Fitting a minibinder to an acetyltransferase

A tryptophan on a loop, with its broad aromatic ring, is the landmark of this site on ribosomal-protein-alanine acetyltransferase from a Rhodospirillaceae bacterium. The site also offers strands rich in glutamate, arginine and tyrosine. Our binder is a helical minibinder of 65 residues.

Target sequence: MSIDGAPDTEQLVACSAAHAALLAQMHAACFAVPWSAPGFEGLLSSGGASALILTADGDAEEPCGFILWRTAADETEIVTLGVVPEYRGRGLGAALTNAVLERARAARATAMYLEVAENNGHARRLYEELGFKQAGRRRDYYKSNGGSADAIIYRRSIE

Starting binder: GRLMTLEEVMAIIKKKIEKNVSPENFHFARQDLRRLARRHKLDLDEAEKEFDRDVEEAVKKAAAQ

In silico complex, binder last:
């Protein structure tokens, strides 16, 4: 039985620094301020972050989403998550988030944090449905820092 | 364990910001700031405001070079 509701294990790919260019391409498809391939390489090589890529099309040949996270002490934080636009609306964000929740639980984290732009109603509904609660707000005092709106900090307990 | 002051935490975080002026590193450094602020019982809103100022300064400095 698939206990996390995700596609079978052949559709989740654990990343290494070798996936940095692909992650950068996917990030650029999802975000207005894309992160660079050297940036992803550094995040993965320094041992600070872990990443998964989700593939689609039954044969696991086409990347459709990604997630990066980091666990420090007893807290896990989602660093970035995206679903390529063509694949949105299929529950893939939830599948990626649930995959990280299982890994965070195995690593004995007790809470997971993430940040969502206030005006991103779709992502906010997704995380609230997954049991996250609002835990704070980051005010965007300087729009030049990437043009962000205010963000909501979400927290979920991990049992 | 001694609680760190905001000044001490921000000195650590500023070094992280200046080491790698990139959006991805800023996200990493902000996560560290939040964790340290919780551990040391600091005012997170004040810390986030100082963080944004330090990022703005680092970006301007990098652009001038």
């Amino acid at each position: 039985m698939s206990i996390d509701g995700a596609p079978d294990t052949e559709q989740l790919v654990a990343c290494s620094a070798a996936h940095a260019a692909l992650l950068a391409q996917m990030h650029a498809a999802c975000f207005a301020v894309p992160w660079s391939a050297p940036g992803f390489e550094g995040l993965l090589s320094s041992g600070g972050a872990s990443a998964l890529i989700l593939t689609a099309d039954g044969d696991a040949e086409e990347p459709c989403g990604f997630i990066l996270w980091r666990t420090a002490a007893d807290e896990t934080e989602i660093v970035t998550l995206g679903v390529v636009p063509e694949y949105r609306g299929r529950g893939l964000g939830a599948a990626l988030t649930n995959a990280v929740l299982e890994r965070a639980r195995a690593a004995r984290a007790t809470a997971m944090y993430l940040e969502v732009a206030e005006n991103n109603g779709h992502a906010r509904r997704l995380y609230e449905e997954l049991g996250f609660k609002q835990a704070g707000r980051r005010r965007d005092y300087y729009k030049s820092n990437g043009g962000s709106a205010d963000a909501i900090i979400y927290r979920r307990s991990i049992e | 364990g001694r609680l760190m002051t905001l000044e001490e935490v921000m000195a650590i975080i500023k070094k992280k910001i200046e080491k790698n002026v990139s959006p991805e590193n800023f996200h990493f450094a902000r996560q560290d700031l939040r964790r340290l602020a919780r551990r040391h019982k600091l005012d997170l809103d004040e810390a986030e405001k100082e963080f944004d100022r330090d990022v703005e300064e680092a970006v301007k400095k990098a652009a001038a070079q």

The binder's second helix runs from the target's Trp35 across the charged strands, while its third helix lies by the target's Arg138 and Tyr141. Every structure and binding outcome here is computed, and none is measured. Each variant is made from, and compared with, the best design so far, called the working design.

Is binding to the target diminished in the variant with P23K, D32E and R35E?

Result: Yes, predicted binding is diminished. The edits replace the binder's Pro23, which rests on the target's Trp35, and Asp32, which forms a salt bridge with the target's Arg70. R35E might ease repulsion from that arginine, but the variant cannot be placed reliably, so its contacts are unknown.

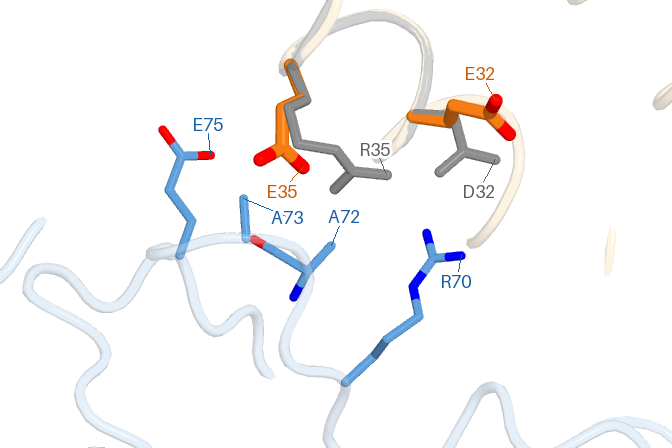
R35E and D32E overlaid on the earlier pose near target Arg70 and Ala72, with old side chains gray, new ones orange and target residues blue. Each close-up shows one of several predicted models, with close polar atoms joined by dashes; the discussion ignores those that don't recur across predictions.

Will the target be bound less tightly after Q31D, D45Y and R53M?

Result: Yes, less tightly, the prediction says. Binder Gln31 lies against target Glu77, where an aspartate would plausibly be repelled. The other two positions only graze the target beforehand, and no dependable pose emerges to show what changes.

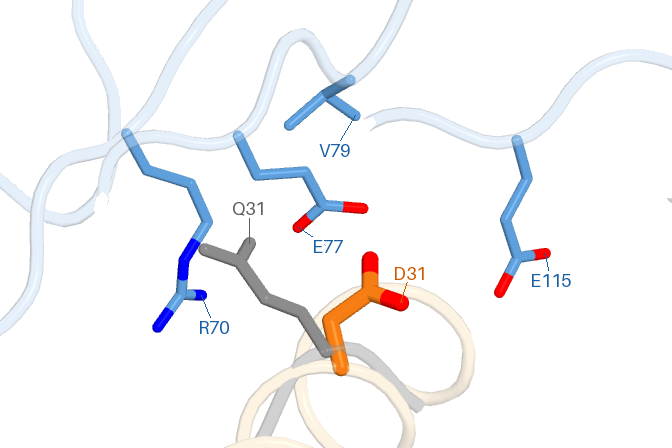
Q31D among target Arg70, Glu77, Val79 and Glu115.

Following E24K and K49V, how does the binder compare with the working design?

Result: It is predicted to bind worse. Binder Glu24 hydrogen-bonds to target Ser36, and binder Lys49 leans on target Tyr141. Reversing one charge and shortening the other side chain could disturb both contacts, though the new arrangement is uncertain.

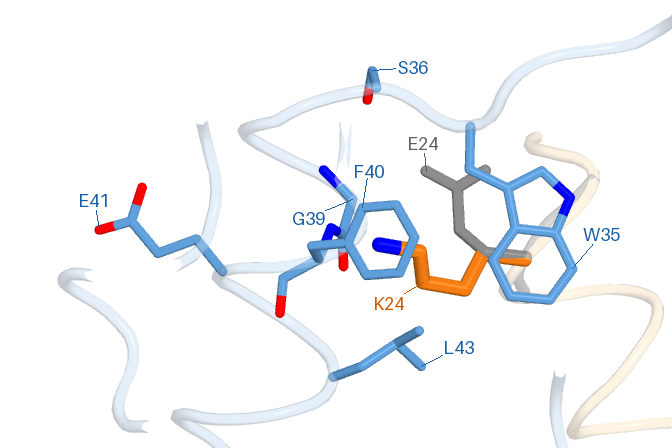
E24K overlaid on the earlier pose near target Trp35, Ser36 and Gly39.

Is L44F harmful or helpful?

Result: Neither, apparently, in the model. Neither side chain at this third-helix position touches the target steadily. Elsewhere, binder Arg38 and Asp45 gain polar contacts while binder Phe28 loses some of its hold. The working design stays unchanged.

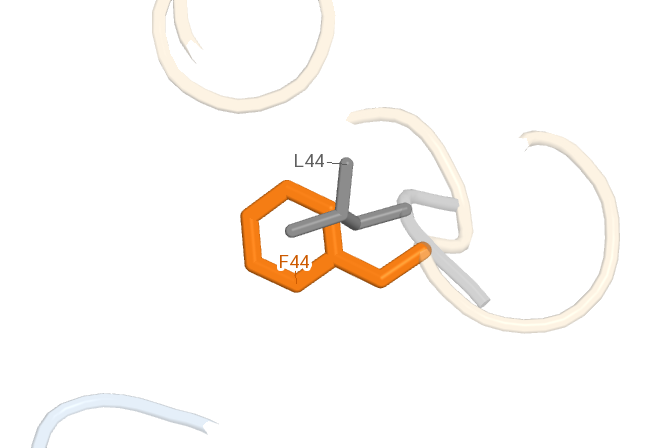
L44F, with no target residue near enough to draw.

Does the binder bind the target better with Q31N, D52L and V55T?

Result: No, modelled binding is worse. Asparagine may be too short to reach target Glu77 as binder Gln31 does, and D52L alters a contact with target Tyr142. Binder Val55 has no regular partner. Without a trustworthy pose, the cause stays open.

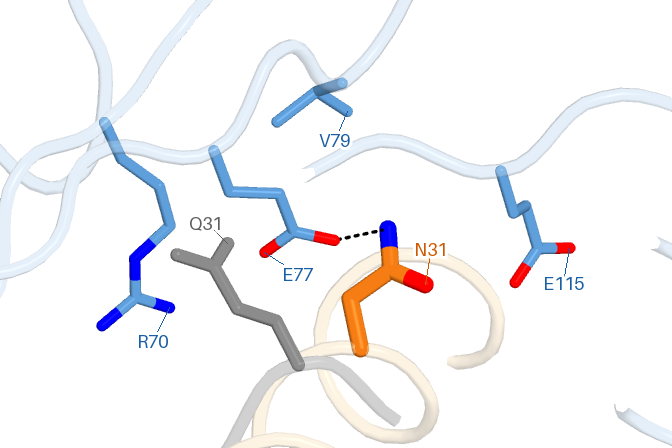
Q31N beside target Glu77, Val79 and Glu115.

Is binding diminished in the variant with Q31Y, R35E and R38N?

Result: Yes, it is computed to be diminished. All three edits fall on the second helix, and the variant's placement is unclear. Losing the salt bridge from binder Arg38 to target Glu75 is one likely cost.

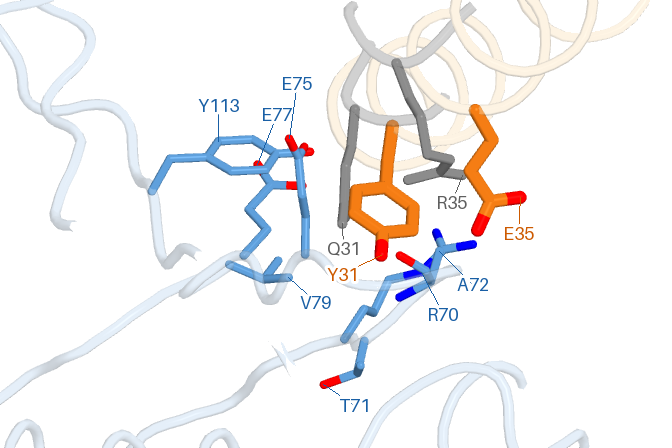
Q31Y and R35E near target Arg70, Ala72 and Glu77.

Will the target be bound less tightly after R35Q, R38N and D52Y?

Result: Yes, a looser hold is expected. The binder again gives up the arginines that meet target Ala72, Glu75 and Tyr113, and it adds bulk near target Tyr142. Positive charge may suit the area around Glu75, but there is no reliable pose to confirm this.

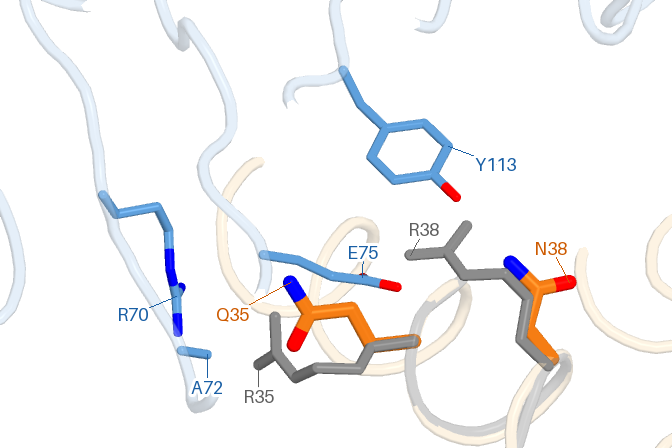
R35Q and R38N near target Ala72, Glu75 and Tyr113.

Following F28V, how does binding compare with that of the working design?

Result: The variant is predicted to bind far better. Valine keeps the phenylalanine's contacts with target Leu43, Arg70 and Val79, including the backbone hydrogen bond to Arg70, and gives up target Ala49. Binder Arg38 and Asp45 gain hydrogen bonds to target Tyr113 and Tyr141, respectively. A compact hydrophobic side chain probably lets the helices settle more comfortably. F28V is carried forward.

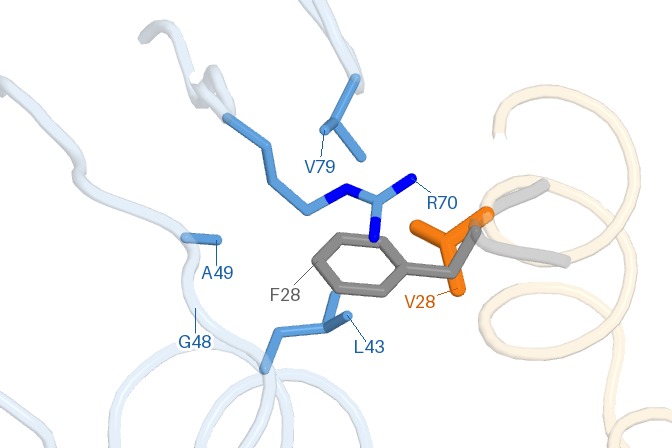
F28V among target Leu43, Ala49, Arg70 and Val79.

Is the pairing of V28Y and D32E harmful or helpful?

Result: Very harmful, by the prediction. Binder Tyr28 reaches further and hydrogen-bonds to the backbone of target Gly47, while binder Glu32 keeps the bridge to target Arg70. Yet binder Arg35 and Arg38 lose their bridges to target Glu77, and Arg38 its bond to target Tyr113. Extra local contact seems to come at a price further along the helix.

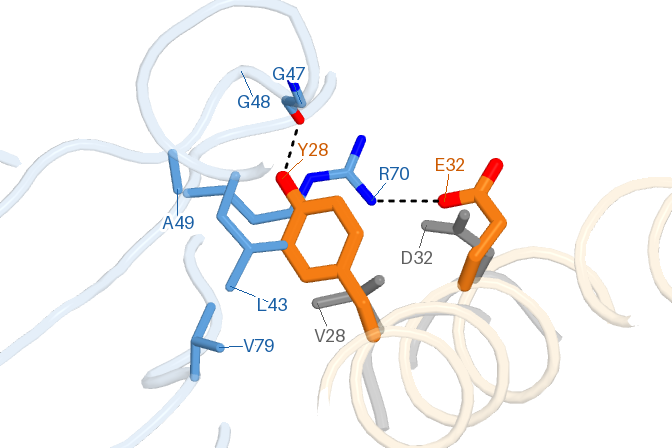
V28Y and D32E near target Leu43, Gly47 and Arg70.

Does the binder bind better with D45N?

Result: No, predicted binding is worse. On the third helix, binder Asp45 makes a salt bridge to target Arg139 and a hydrogen bond to target Tyr141. Asparagine, similar in size but neutral, keeps neither, which suggests that the charge matters.

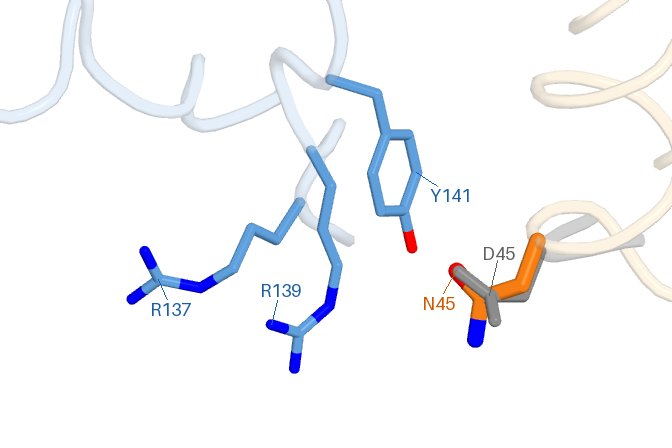
D45N beside target Arg137, Arg139 and Tyr141.

Is binding diminished in the variant with E48N and V59E?

Result: No, it is enhanced in the model. Binder Asn48 touches target Arg138 as the glutamate did, and position 59 stays off the interface. Target Glu77 now pairs with binder Arg34 instead of Arg35 and Arg38, and Arg34 no longer sits near the like charge of target Arg138. That rearrangement may help, though neither edit can be credited alone. Both are kept.

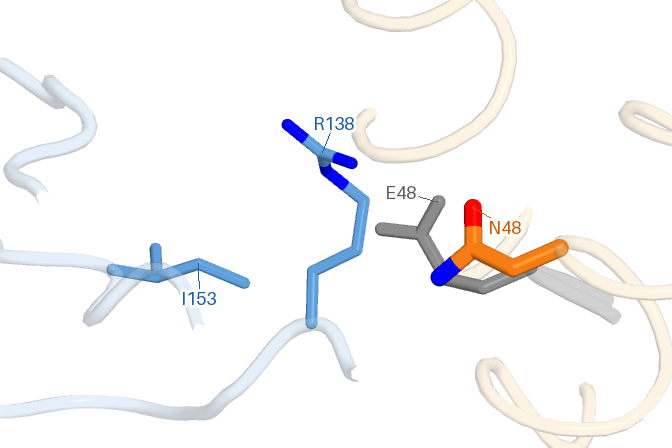
E48N near target Arg138 and Ile153.

Will the target be bound less tightly after V28Y, L44F and D52N?

Result: Yes, less tightly, as computed. Binder Tyr28 again reaches target Gly47, binder Phe44 meets target Arg138 and Ile153, and binder Asn52 meets target Tyr142. These added contacts do not explain the decline, although it fits a preference for a small residue at binder position 28.

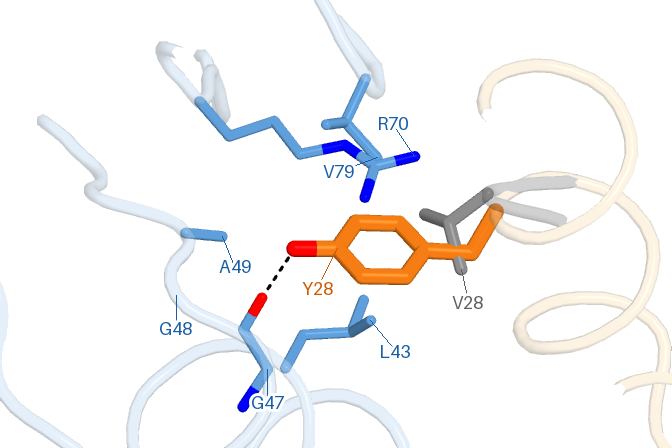
V28Y among target Leu43, Gly47, Arg70 and Val79.

Following R34G, L44F and R53K, how does the binder compare with the working design?

Result: It is expected to bind better. Glycine gives up the bridges from binder Arg34 to target Glu77 and Glu115, but binder Gln31 now hydrogen-bonds to Glu115. Binder Phe44 lies against target Arg138 and Tyr141, whereas leucine only brushed the surface. Binder Arg30 leaves the like-charged Arg138 for Tyr141, and position 53 still has no lasting contact. Since L44F alone made little difference earlier, removing the long arginine may make room for the ring. All three edits join the working design.

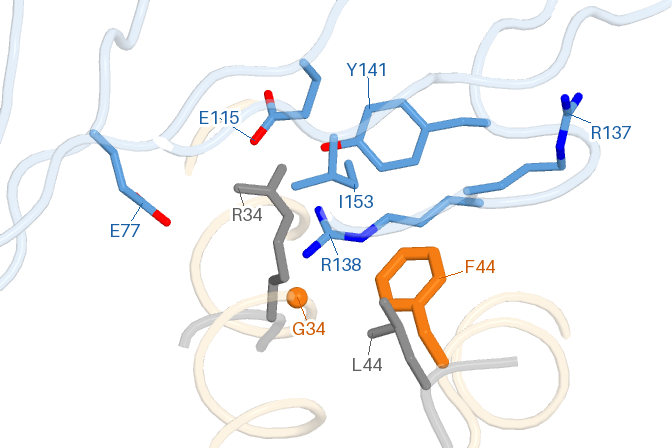
R34G and L44F near target Glu77, Glu115, Arg138 and Tyr141.

Is the combination of R30D and N48D harmful or helpful?

Result: Severely harmful, the model suggests. Binder Arg30 rests on target Tyr141, which a short aspartate may fail to reach, and N48D puts negative charge near target Asp140. Both explanations are tentative, because the variant finds no convincing pose.

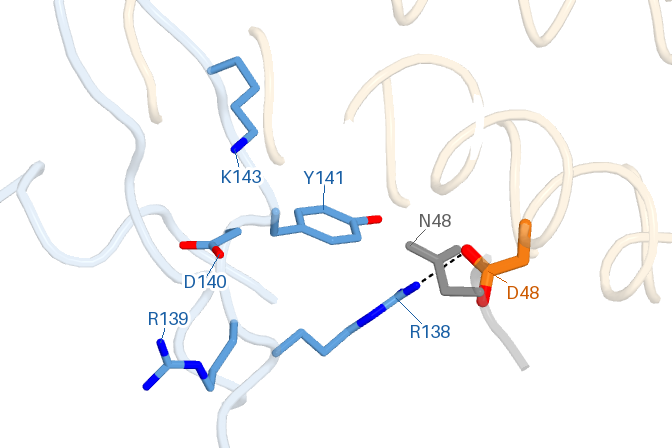
N48D beside target Arg139, Asp140 and Tyr141.

Does the binder bind better with D32E, G34R and N48S?

Result: No, predicted binding is far worse. Binder Arg34 regains its bridges to target Glu77 and Glu115, but the binder shifts. Its Gln31 loses the bond to Glu115, its Arg30 returns beside target Arg138, and its Glu32 fails to keep the bridge to target Arg70. Binder Ser48, like the asparagine, only skims the target. New salt bridges apparently need not repay the contacts lost around them.

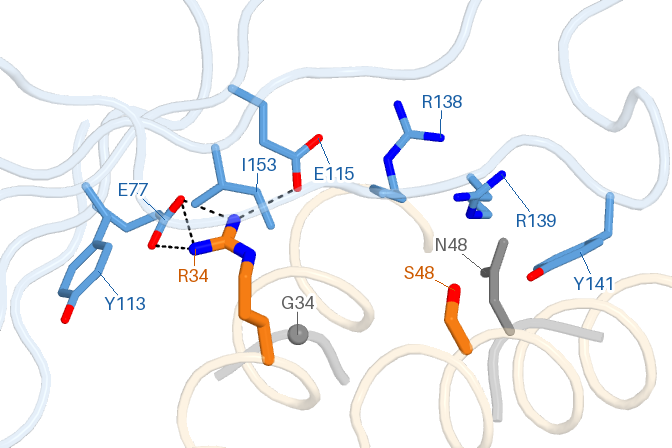
G34R and N48S near target Glu77, Glu115 and Arg138.

Is binding diminished in the variant with H27I and D52Y?

Result: Yes, modelled binding is diminished. Isoleucine still touches target Trp35 but loses the histidine's packing on target Val79 and the hydrogen bond to its backbone. Binder Tyr52 trades a salt bridge with target Lys143 for a hydrogen bond to target Arg138 and contact with target Asp140 and Tyr142. Either loss could be responsible.

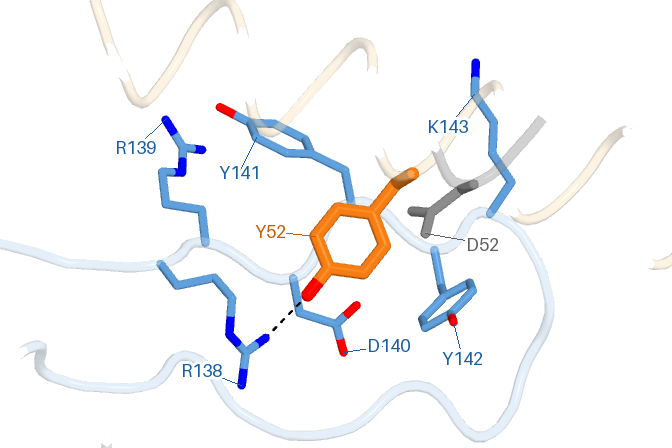
D52Y among target Arg138, Asp140, Tyr142 and Lys143.

Will the target be bound less tightly after E24Q and R39K?

Result: No, about equally tightly, by the prediction. Binder Gln24 stays against target Trp35 and Gly39 and adds Leu43, but loses the hydrogen bond to Ser36. Binder Lys39 drops the arginine's links to target Ala72 and Glu75. These polar contacts may be dispensable, or offset by the new packing. Neither edit is kept.

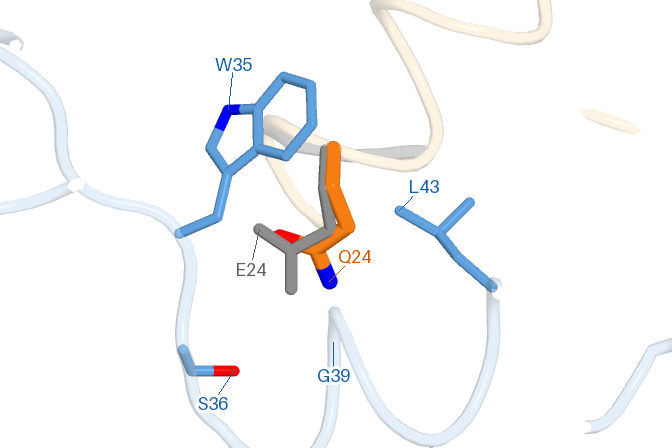
E24Q beside target Trp35, Ser36, Gly39 and Leu43.

Following P23V and F44V, how does binding compare with that of the working design?

Result: The variant is computed to bind worse. Binder Pro23 nestles against target Val33 and Trp35, whereas valine only grazes the tryptophan. Binder Val44 loses the ring's contacts with target Arg138 and Tyr141. The binder moves, parting its Arg30 from target Tyr141 and its Gln31 from target Glu115, so one or both replaced residues probably steady the pose.

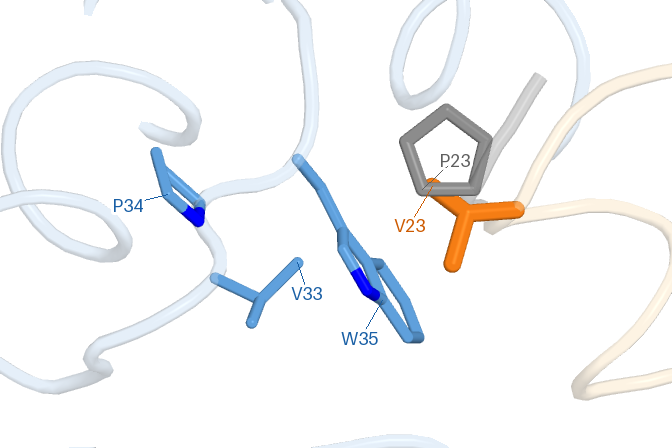
P23V beside target Val33, Pro34 and Trp35.

The best design overall carries F28V, R34G, L44F, E48N, R53K and V59E. It is predicted to bind far better than the starting binder, with a confidently modelled interface.

Final binder: GRLMTLEEVMAIIKKKIEKNVSPENFHVARQDLGRLARRHKLDFDEANKEFDKDVEEAEKKAAAQ

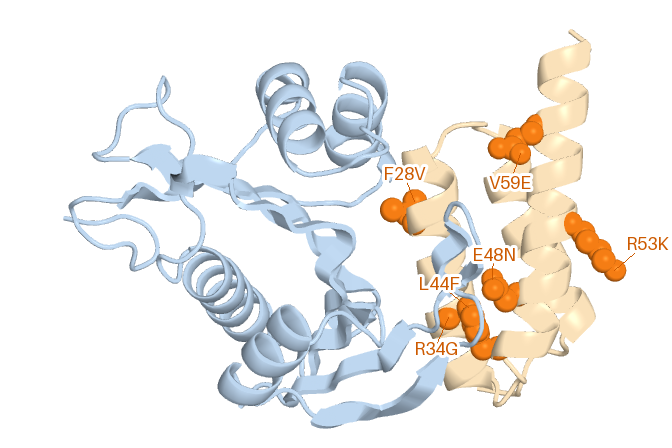
The whole final complex, with the target pale blue, the binder pale orange and side chains that differ from the start as orange spheres.

So what does this target want? Along the binder's second helix, the predictions favor a compact hydrophobic valine at position 28, against target Leu43 and Arg70. On the third helix they favor a negatively charged Asp45 beside target Arg139. These are the firmest lessons, because single edits isolate them.

Grouped edits suggest the rest. The predictions favor binder Pro23 and His27 around target Trp35, binder Gln31 hydrogen-bonding to target Glu115, and binder Arg30 and an aromatic Phe44 on target Tyr141, together with glycine at binder position 34. They also favor matched charges, with binder Asp32, Arg38 and Asp52 facing target Arg70, Glu75 and Lys143, respectively. They disfavor large rings at binder position 28, a neutral amide at 45, and combinations that shorten Gln31, lengthen Asp32 or remove Arg30 or Arg38.